Substitutions in a nanobody designed against a DUF6894 protein

The target is a DUF6894 domain-containing protein from Methylobacterium.

Target sequence: MPRYFFHTRIGADTITDPTGTELRDADHAWDVARDTAQAAMQAETASRLLGAVLVVTDAEGEVVLEFPFAEAVTLAPDSDETVH

Starting nanobody (both chains are numbered sequentially as shown): QVQLQESGGGLVQPGGSLRLSCAASGFTFSDYTMSWVRQAPGEGREWVSNITPKGRYTFYADSVKGRFTIARDNVKNTLYLLMDSLKSDDTAVYYCARIKTGERGVGALSGIDVWGQGTQVTVSS

Computed backbone of the complex, before any changes:
């Protein structure tokens, strides 16, 4: 299974994921990124994440996707229902 | 002068194939995730597919998986959609779109900051 790395970019700083997670594919990595951002925005540190981005890379460092943490608060409850 | 221009649409019979192209200019094409979005007559816009900047990862709506292939040529600054096994439900205007860096692109339209003008695809017997 491919390994994906879930980094957090806050301003000029990046908190890197040194270990990564083996996931089925990039679609699975997307689901994990969404869930990770949603969980983080429920935590006491949510205010520090409003300008932050979850950056998912593969083992070669290529960006697979990006997920702004603020979108987890603003869109998650409505977007899941609004599309279908 | 950021611009996206689609071409390759037309009339095709069910089961037929088309290749759409999108010429990009005015920006560094290879830095951006690119997207295809479609809009059928009288309906809202529907996300179709995304491809990452180097083309390594592709994402597809369930309605087109296995039938459509997204591709890009970063030398020619061109995005493609290869459509096979076309159905009448695929009749729509197809838009090329650029995803803003740091935005969610997969399954959503909110991350799009540049739209093309669209090319009409009509599937009828």
């Amino acid at each position: 299974m491919p390994r994906y790395f879930f980094h957090t970019r806050i301003g000029a700083d990046t908190i890197t994921d040194p270990t990564g997670t083996e996931l089925r594919d990039a679609d699975h990595a997307w689901d994990v990124a969404r869930d990770t951002a949603q969980a983080a925005m429920q935590a006491e540190t949510a205010s520090r994440l409003l300008g932050a981005v979850l950056v998912v890379t593969d083992a070669e460092g290529e960006v697979v996707l990006e997920f702004p943490f603020a979108e987890a608060v603003t869109l998650a409850p409505d977007s899941d229902e609004t599309v279908h | 002068q950021v611009q996206l221009q689609e071409s390759g649409g037309g009339l095709v019979q069910p089961g037929g194939s088309l290749r759409l192209s999108c010429a990009a200019s005015g920006f560094t094409f290879s830095d951006y995730t690119m997207s295809w979005v479609r809009q059928a007559p009288g309906e809202g816009r529907e996300w179709v597919s995304n491809i990452t900047p180097k083309g390594r990862y592709t994402f597809y709506a369930d309605s087109v998986k296995g039938r459509f292939t997204i591709a890009r040529d970063n030398v020619k600054n061109t995005l493609y959609l290869l459509m096979d096994s076309l159905k009448s439900d695929d009749t729509a205007v197809y838009y090329c779109a650029r995803i803003k860096t740091g935005e969610r692109g997969v399954g959503a339209l909110s991350g799009i900051d540049v739209w093309g003008q669209g090319t009409q695809v009509t599937v009828s017997s």

All structures, and all gains or losses of binding, are computed rather than measured.

Mutant 1. Arg56Gln replaces a positive side chain in the binder's CDR2 loop with a neutral amide. The starting design has no reliable pose on the target, so the arginine's partners cannot be named. After the substitution, the binder is predicted to bind more loosely. Its pose is also uncertain, leaving no contacts to explain the loss, and the starting sequence remains the working design.

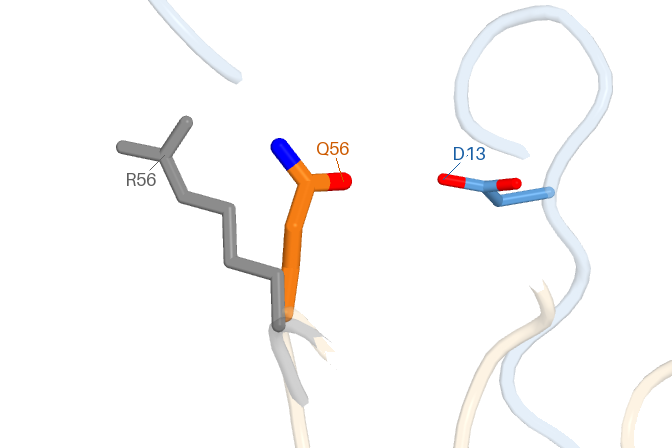
Arg56Gln with target Asp13; in the close-ups the old side chain is gray, the new one orange and target residues blue. Here and below, any dashes link polar atoms that lie close in one sampled model; some don't hold up in repeat predictions, and the text doesn't count them.

Mutant 2. Phe59Tyr adds a hydroxyl to a CDR2 ring whose contacts are likewise undefined. Its predicted effect is to weaken binding. The mutant cannot be placed with confidence either, so a preference for a wholly nonpolar ring is only a conjecture. Phe59 stays.

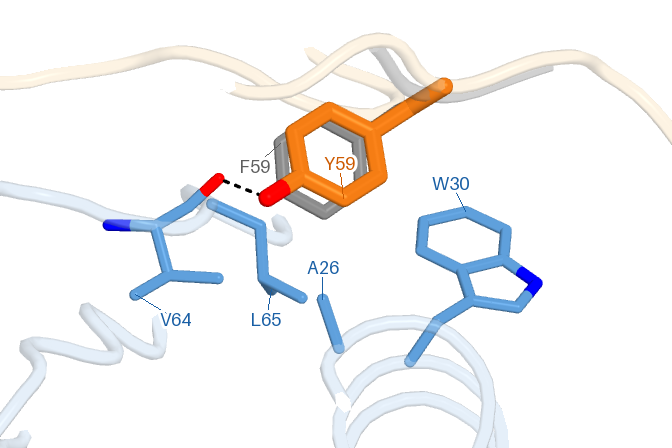
Phe59Tyr with target Ala26, Trp30, Val64 and Leu65.

Mutant 3. Arg56Gly removes the arginine side chain, still without assigned partners, and frees the CDR2 backbone. This mutant is expected to bind less avidly than the working design. No dependable pose emerges, but glycine and glutamine both give up a positive charge, which may be the common cause. Arg56 is retained.

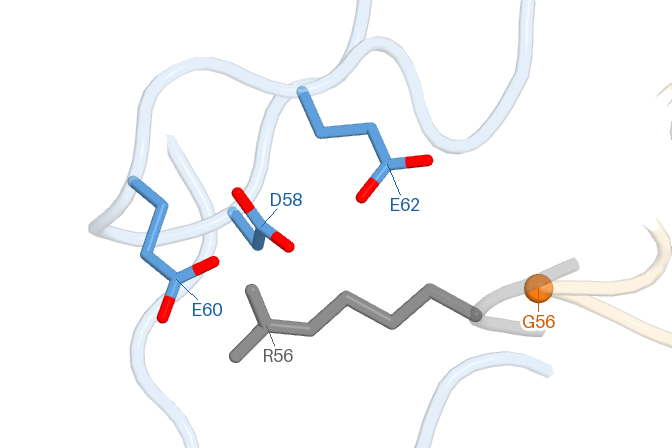
Arg56Gly with target Asp58, Glu60 and Glu62.

Mutant 4. Thr33Phe puts a large aromatic ring in CDR1, in place of a small polar residue with no established contacts. In this mutant, the modelled interaction is strengthened. The binder now takes a definite pose, with Phe33 resting against target Val63 and Leu65. Covering these nonpolar strand residues probably provides an anchor that threonine could not. Phe33 enters the working design.

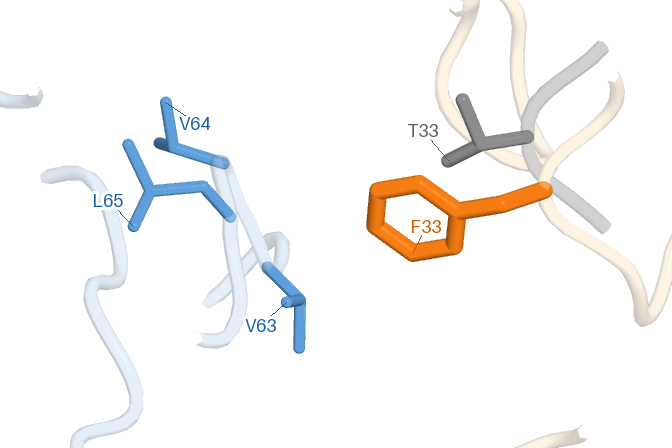
Thr33Phe with target Val63, Val64 and Leu65.

Mutant 5. Phe33Tyr adds a hydroxyl to the ring that lies on target Val63 and Leu65. Following this substitution, the target is predicted to be bound less well, and the pose becomes uncertain again. A hydroxyl is costly to bury without a hydrogen-bonding partner, so the site seems to favor a side chain both large and nonpolar. Phe33 is kept.

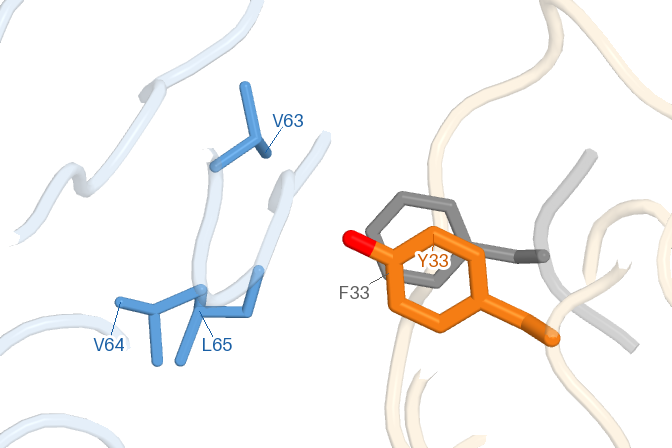
Phe33Tyr with target Val63, Val64 and Leu65.

Mutant 6. Arg56Ile introduces a branched hydrocarbon where, in the working design, arginine forms salt bridges with target Asp58, Glu60 and Glu62 and also leans on Glu62. Predicted affinity is severely compromised, and the mutant has no trustworthy pose. Isoleucine presumably leaves the clustered carboxylates without a countercharge. The substitution is dropped.

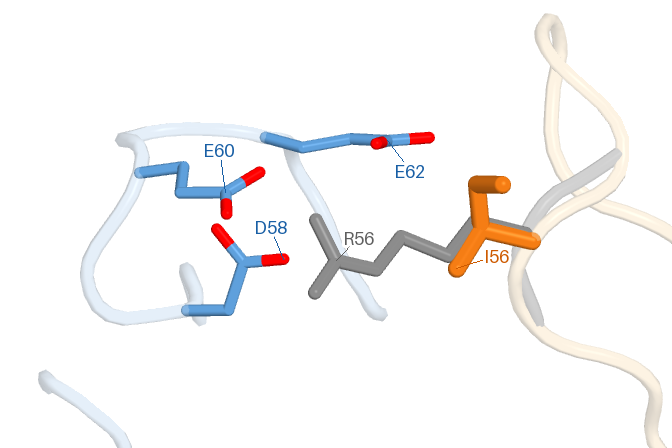
Arg56Ile with target Asp58, Glu60 and Glu62.

Mutant 7. Lys54His changes a CDR2 lysine that lies against target Glu62. After the substitution, the binder is expected to bind far more loosely, and its position on the target is unresolved. Histidine is shorter and mostly uncharged at neutral pH, so it probably complements this acidic loop poorly. Lys54 stays.

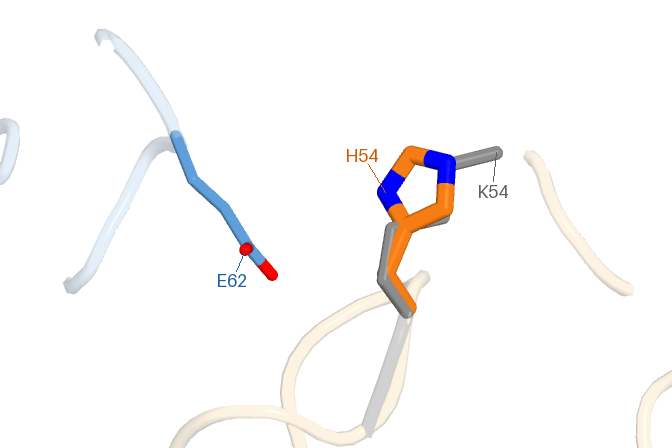
Lys54His with target Glu62.

Mutant 8. Arg56Tyr offers an aromatic ring and a hydroxyl in place of the salt bridges to target Asp58, Glu60 and Glu62. Its computed effect is to weaken binding greatly, with no clear pose remaining. Tyrosine is large and can donate a hydrogen bond, which suggests that neither property stands in for charge here. Arg56 is kept.

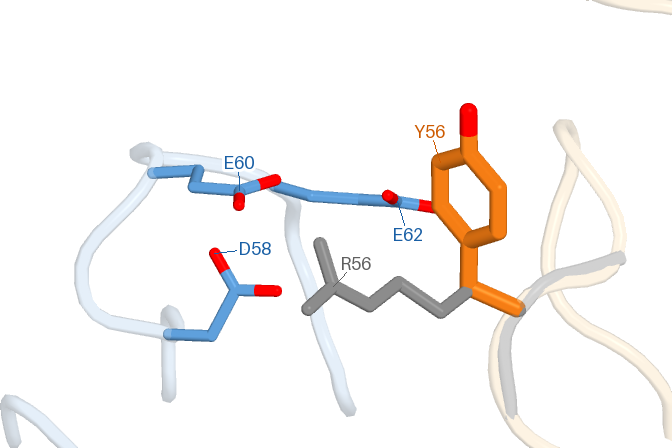
Arg56Tyr with target Asp58, Glu60 and Glu62.

Mutant 9. Thr52Leu enlarges a CDR2 residue that touches target Val64 and makes it more hydrophobic. The mutant is predicted to bind much less avidly than the working design, and it cannot be placed reliably. Although leucine suits valine chemically, it may be too long for the space, or the loop may depend on threonine for its shape. Thr52 remains.

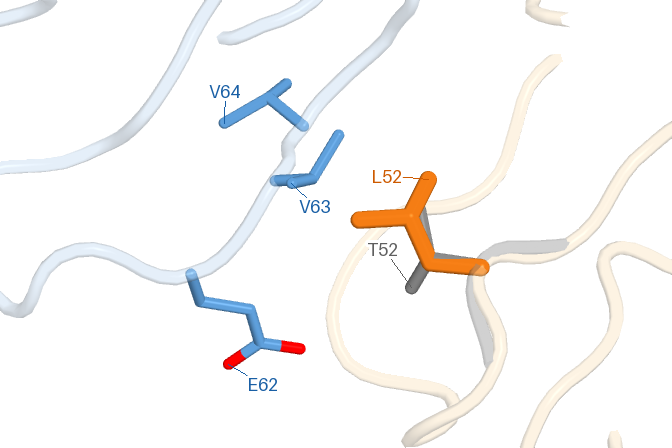
Thr52Leu with target Glu62, Val63 and Val64.

Mutant 10. Gly102Asp adds an acidic side chain in CDR3, where the glycine backbone forms a hydrogen bond to target Glu66. In this mutant, the predicted interaction is roughly preserved. Asp102 lacks that bond and only grazes target Arg9, so a weak attraction between opposite charges may offset the loss. With no clear gain, the working design keeps Gly102.

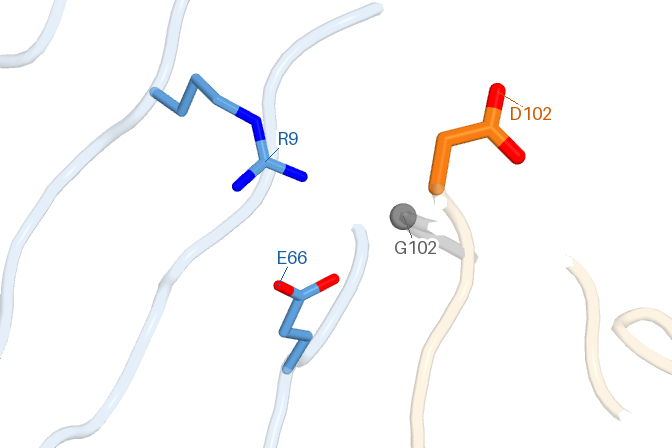
Gly102Asp with target Arg9 and Glu66.

Mutant 11. Thr52Pro replaces the threonine beside target Val64 with a cyclic residue of similar size. Following this substitution, the target is expected to be bound far less well, and no firm pose is found. Proline restricts the backbone and, like leucine, lacks a hydroxyl. Together the two results suggest that Thr52, which is retained, supports the shape of CDR2 as well as touching the target.

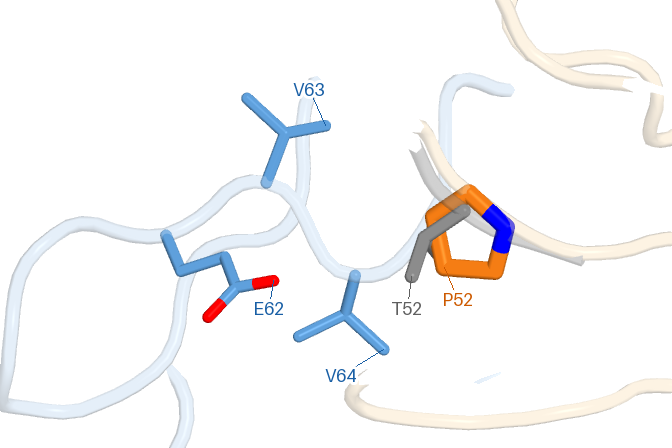
Thr52Pro with target Glu62, Val63 and Val64.

Mutant 12. Glu103Gly removes a CDR3 carboxylate that makes only glancing contact with target Glu66. Predicted affinity is greatly improved. The pose shifts, and Gly103 forms a main-chain hydrogen bond with the backbone of Glu66. Next to it, binder Arg104 gains a salt bridge to target Asp27 and settles against target Trp30. Relief of repulsion from an acidic surface and greater backbone freedom may both contribute. Gly103 is carried forward.

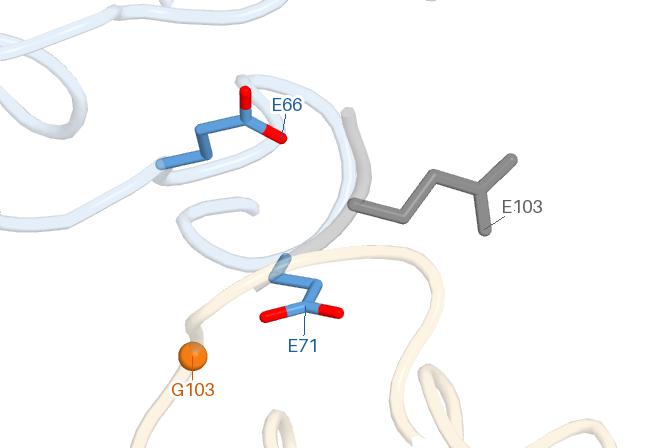
Glu103Gly with target Glu66 and Glu71.

Mutant 13. Tyr57Arg brings another positive charge into CDR2. The tyrosine it replaces lies against target Ala26, Asp58 and Val64 and forms a hydrogen bond to Asp58. After the substitution, the binder is predicted to bind much more loosely, and its pose is undetermined. Despite the nearby acid, a flexible cation probably cannot reproduce the fit of the phenolic ring. Tyr57 stays.

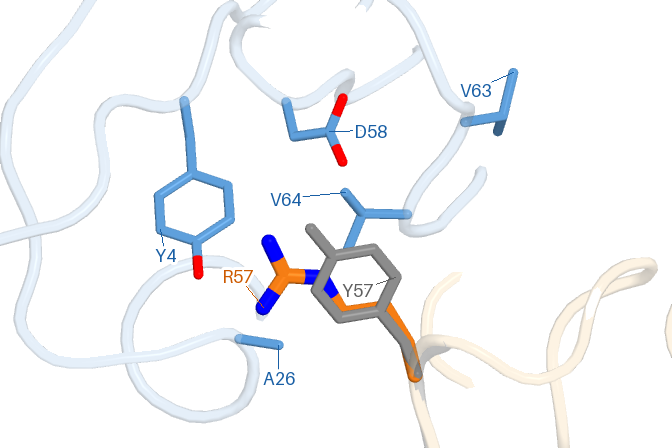
Tyr57Arg with target Tyr4, Ala26, Asp58, Val63 and Val64.

Mutant 14. Arg56Thr puts a short polar side chain in place of the arginine, which still pairs with target Asp58, Glu60 and Glu62 in the shifted pose. The modelled effect is to weaken binding sharply and leave the pose in doubt. Threonine has neither charge nor reach, and the revised CDR3 apparently cannot compensate. Arg56 is again retained.

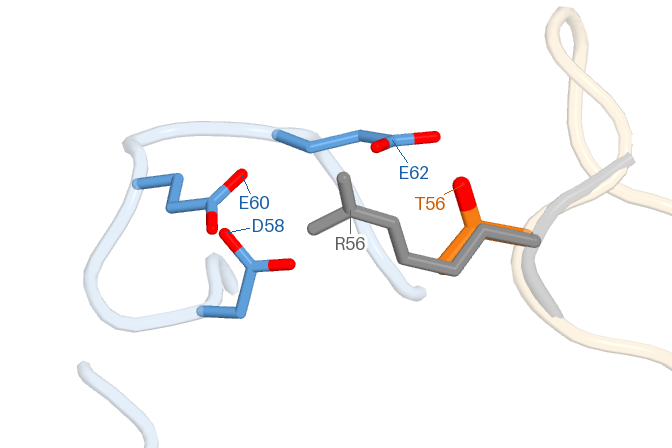
Arg56Thr with target Asp58, Glu60 and Glu62.

Mutant 15. Arg104Ile places a branched nonpolar residue in CDR3, where arginine forms a salt bridge with target Asp27 and contacts Trp30. The mutant is expected to bind far more avidly than the working design. Ile104 nestles among target Trp30, Phe67, Pro68 and Glu71. Elsewhere, binder Phe33 trades a contact with target Val64 for one with Glu66, and the backbone of binder Gly102 regains its hydrogen bond to Glu66. Burying this largely hydrophobic patch is probably worth more than the lost ion pair. Ile104 joins the working design.

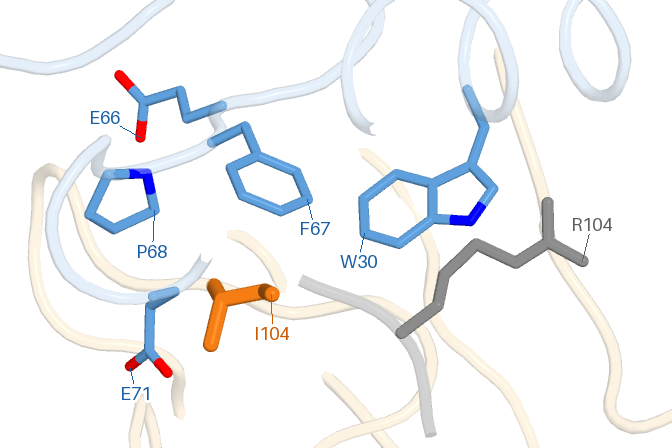
Arg104Ile with target Trp30, Glu66, Phe67, Pro68 and Glu71.

Mutant 16. Tyr57Phe keeps the ring that meets target Ala26, Asp58 and Val64 but deletes the hydroxyl of a residue hydrogen-bonded to Asp58. In this mutant, the computed interaction is greatly weakened, and no convincing pose remains. Since only the hydroxyl differs, its bond to Asp58 is the likely missing element. Taken with the arginine result, this suggests that the site needs ring and donor together. Tyr57 is kept.

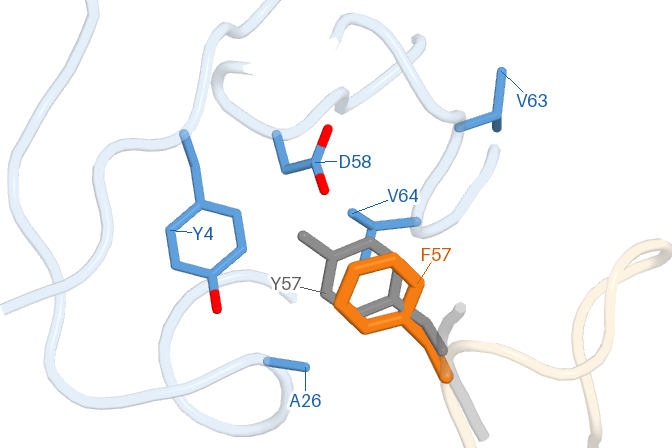
Tyr57Phe with target Tyr4, Ala26, Asp58, Val63 and Val64.

Mutant 17. Gly103Thr adds a branched side chain at a CDR3 position that now only brushes target Glu66 and Pro68. Following this substitution, the target is predicted to be bound much less well. Thr103 does press against Pro68, so the contacts alone do not explain the loss. The loop may need a conformation that glycine adopts more easily than threonine or glutamate. Gly103 stays.

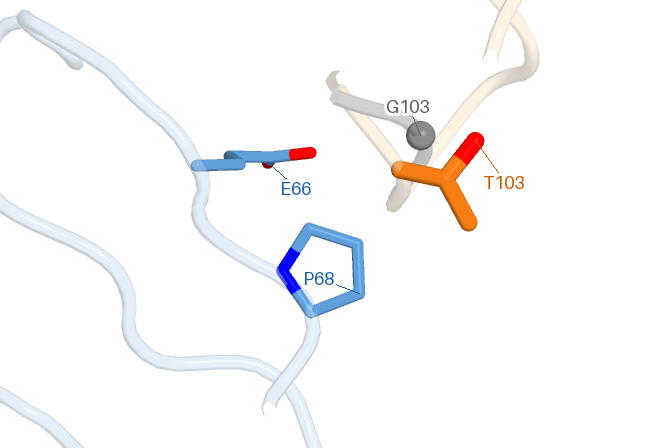
Gly103Thr with target Glu66 and Pro68.

Mutant 18. Gly102Ala adds a methyl group to the residue whose backbone bonds to target Glu66. Predicted affinity is heavily compromised. The pose shifts, and Ala102 loses the hydrogen bond and scarcely reaches Glu66. Binder Phe33 parts from target Leu65 and Glu66, and binder Ile104 from target Phe67, although binder Arg56 gains a salt bridge to target Glu62. Aspartate is tolerated here in Mutant 10, before positions 103 and 104 change, so the need for glycine may be specific to the remodelled loop. Gly102 is retained.

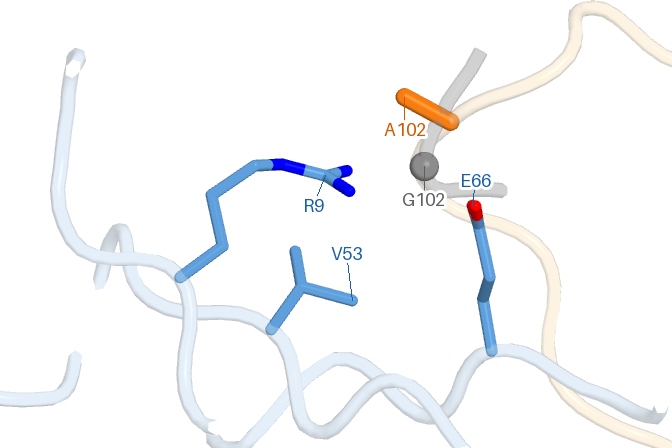
Gly102Ala with target Arg9, Val53 and Glu66.

Mutant 19. Ser110Lys substitutes a long, positive side chain for a CDR3 serine that forms a hydrogen bond to target Glu71. After the substitution, the binder is expected to bind far more loosely. Lys110 lies along target Glu71 and Thr74 and bonds to Thr74, without forming a salt bridge to the glutamate. Lysine may simply overshoot a partner that serine meets at the proper distance. Ser110 stays.

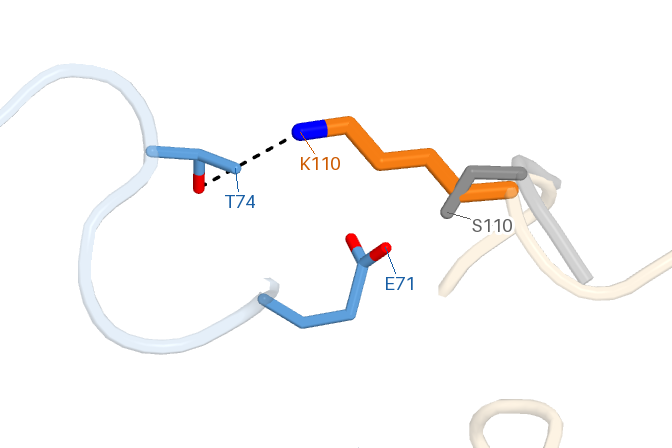
Ser110Lys with target Glu71 and Thr74.

The best design overall is Mutant 15, which carries Thr33Phe, Glu103Gly and Arg104Ile. It has a confidently modelled interface and is predicted to bind far better than the starting nanobody.

Final sequence: QVQLQESGGGLVQPGGSLRLSCAASGFTFSDYFMSWVRQAPGEGREWVSNITPKGRYTFYADSVKGRFTIARDNVKNTLYLLMDSLKSDDTAVYYCARIKTGGIGVGALSGIDVWGQGTQVTVSS

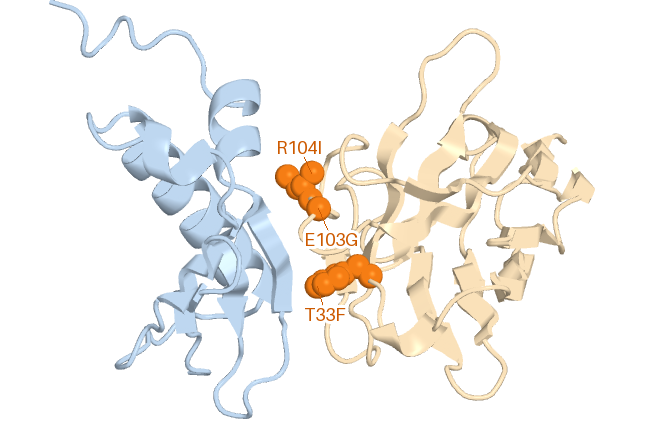
The whole final complex, with the target pale blue, the binder pale orange and the side chains that differ from the start as orange spheres.

The predictions favor a binder that covers the target's strand from Val64 to Pro68 and its surroundings with nonpolar groups, while meeting the adjacent acidic loop with positive charge. The hydrophobic anchors are phenylalanine at binder position 33, over target Val63 and Leu65, and isoleucine at 104, against target Trp30, Phe67 and Pro68. Binder Phe59 extends this surface onto target Ala26 and Leu65, and the untested binder Val106 touches target Trp30.

At the acidic loop, the models favor binder Arg56, paired with target Asp58 and Glu60, and binder Lys54, paired with target Glu62. They also favor well-placed hydroxyls: tyrosine at binder position 57 for target Asp58, and serine at 110 for target Glu71. A compact threonine at binder position 52 suits target Val64, while glycines at 102 and 103 appear to let CDR3 lie close to target Glu66.

The changes to avoid in the binder, on these predictions, are loss of charge at 54 or 56, a hydroxyl added to the ring at 33 or 59 or removed from it at 57, leucine or proline at 52, and side chains at 102 or 103 in the final loop. Although the target surface is acidic, positive charge is favored only in particular places: at binder positions 57, 104 and 110, a neutral residue that fits is predicted to bind better than the cation tried.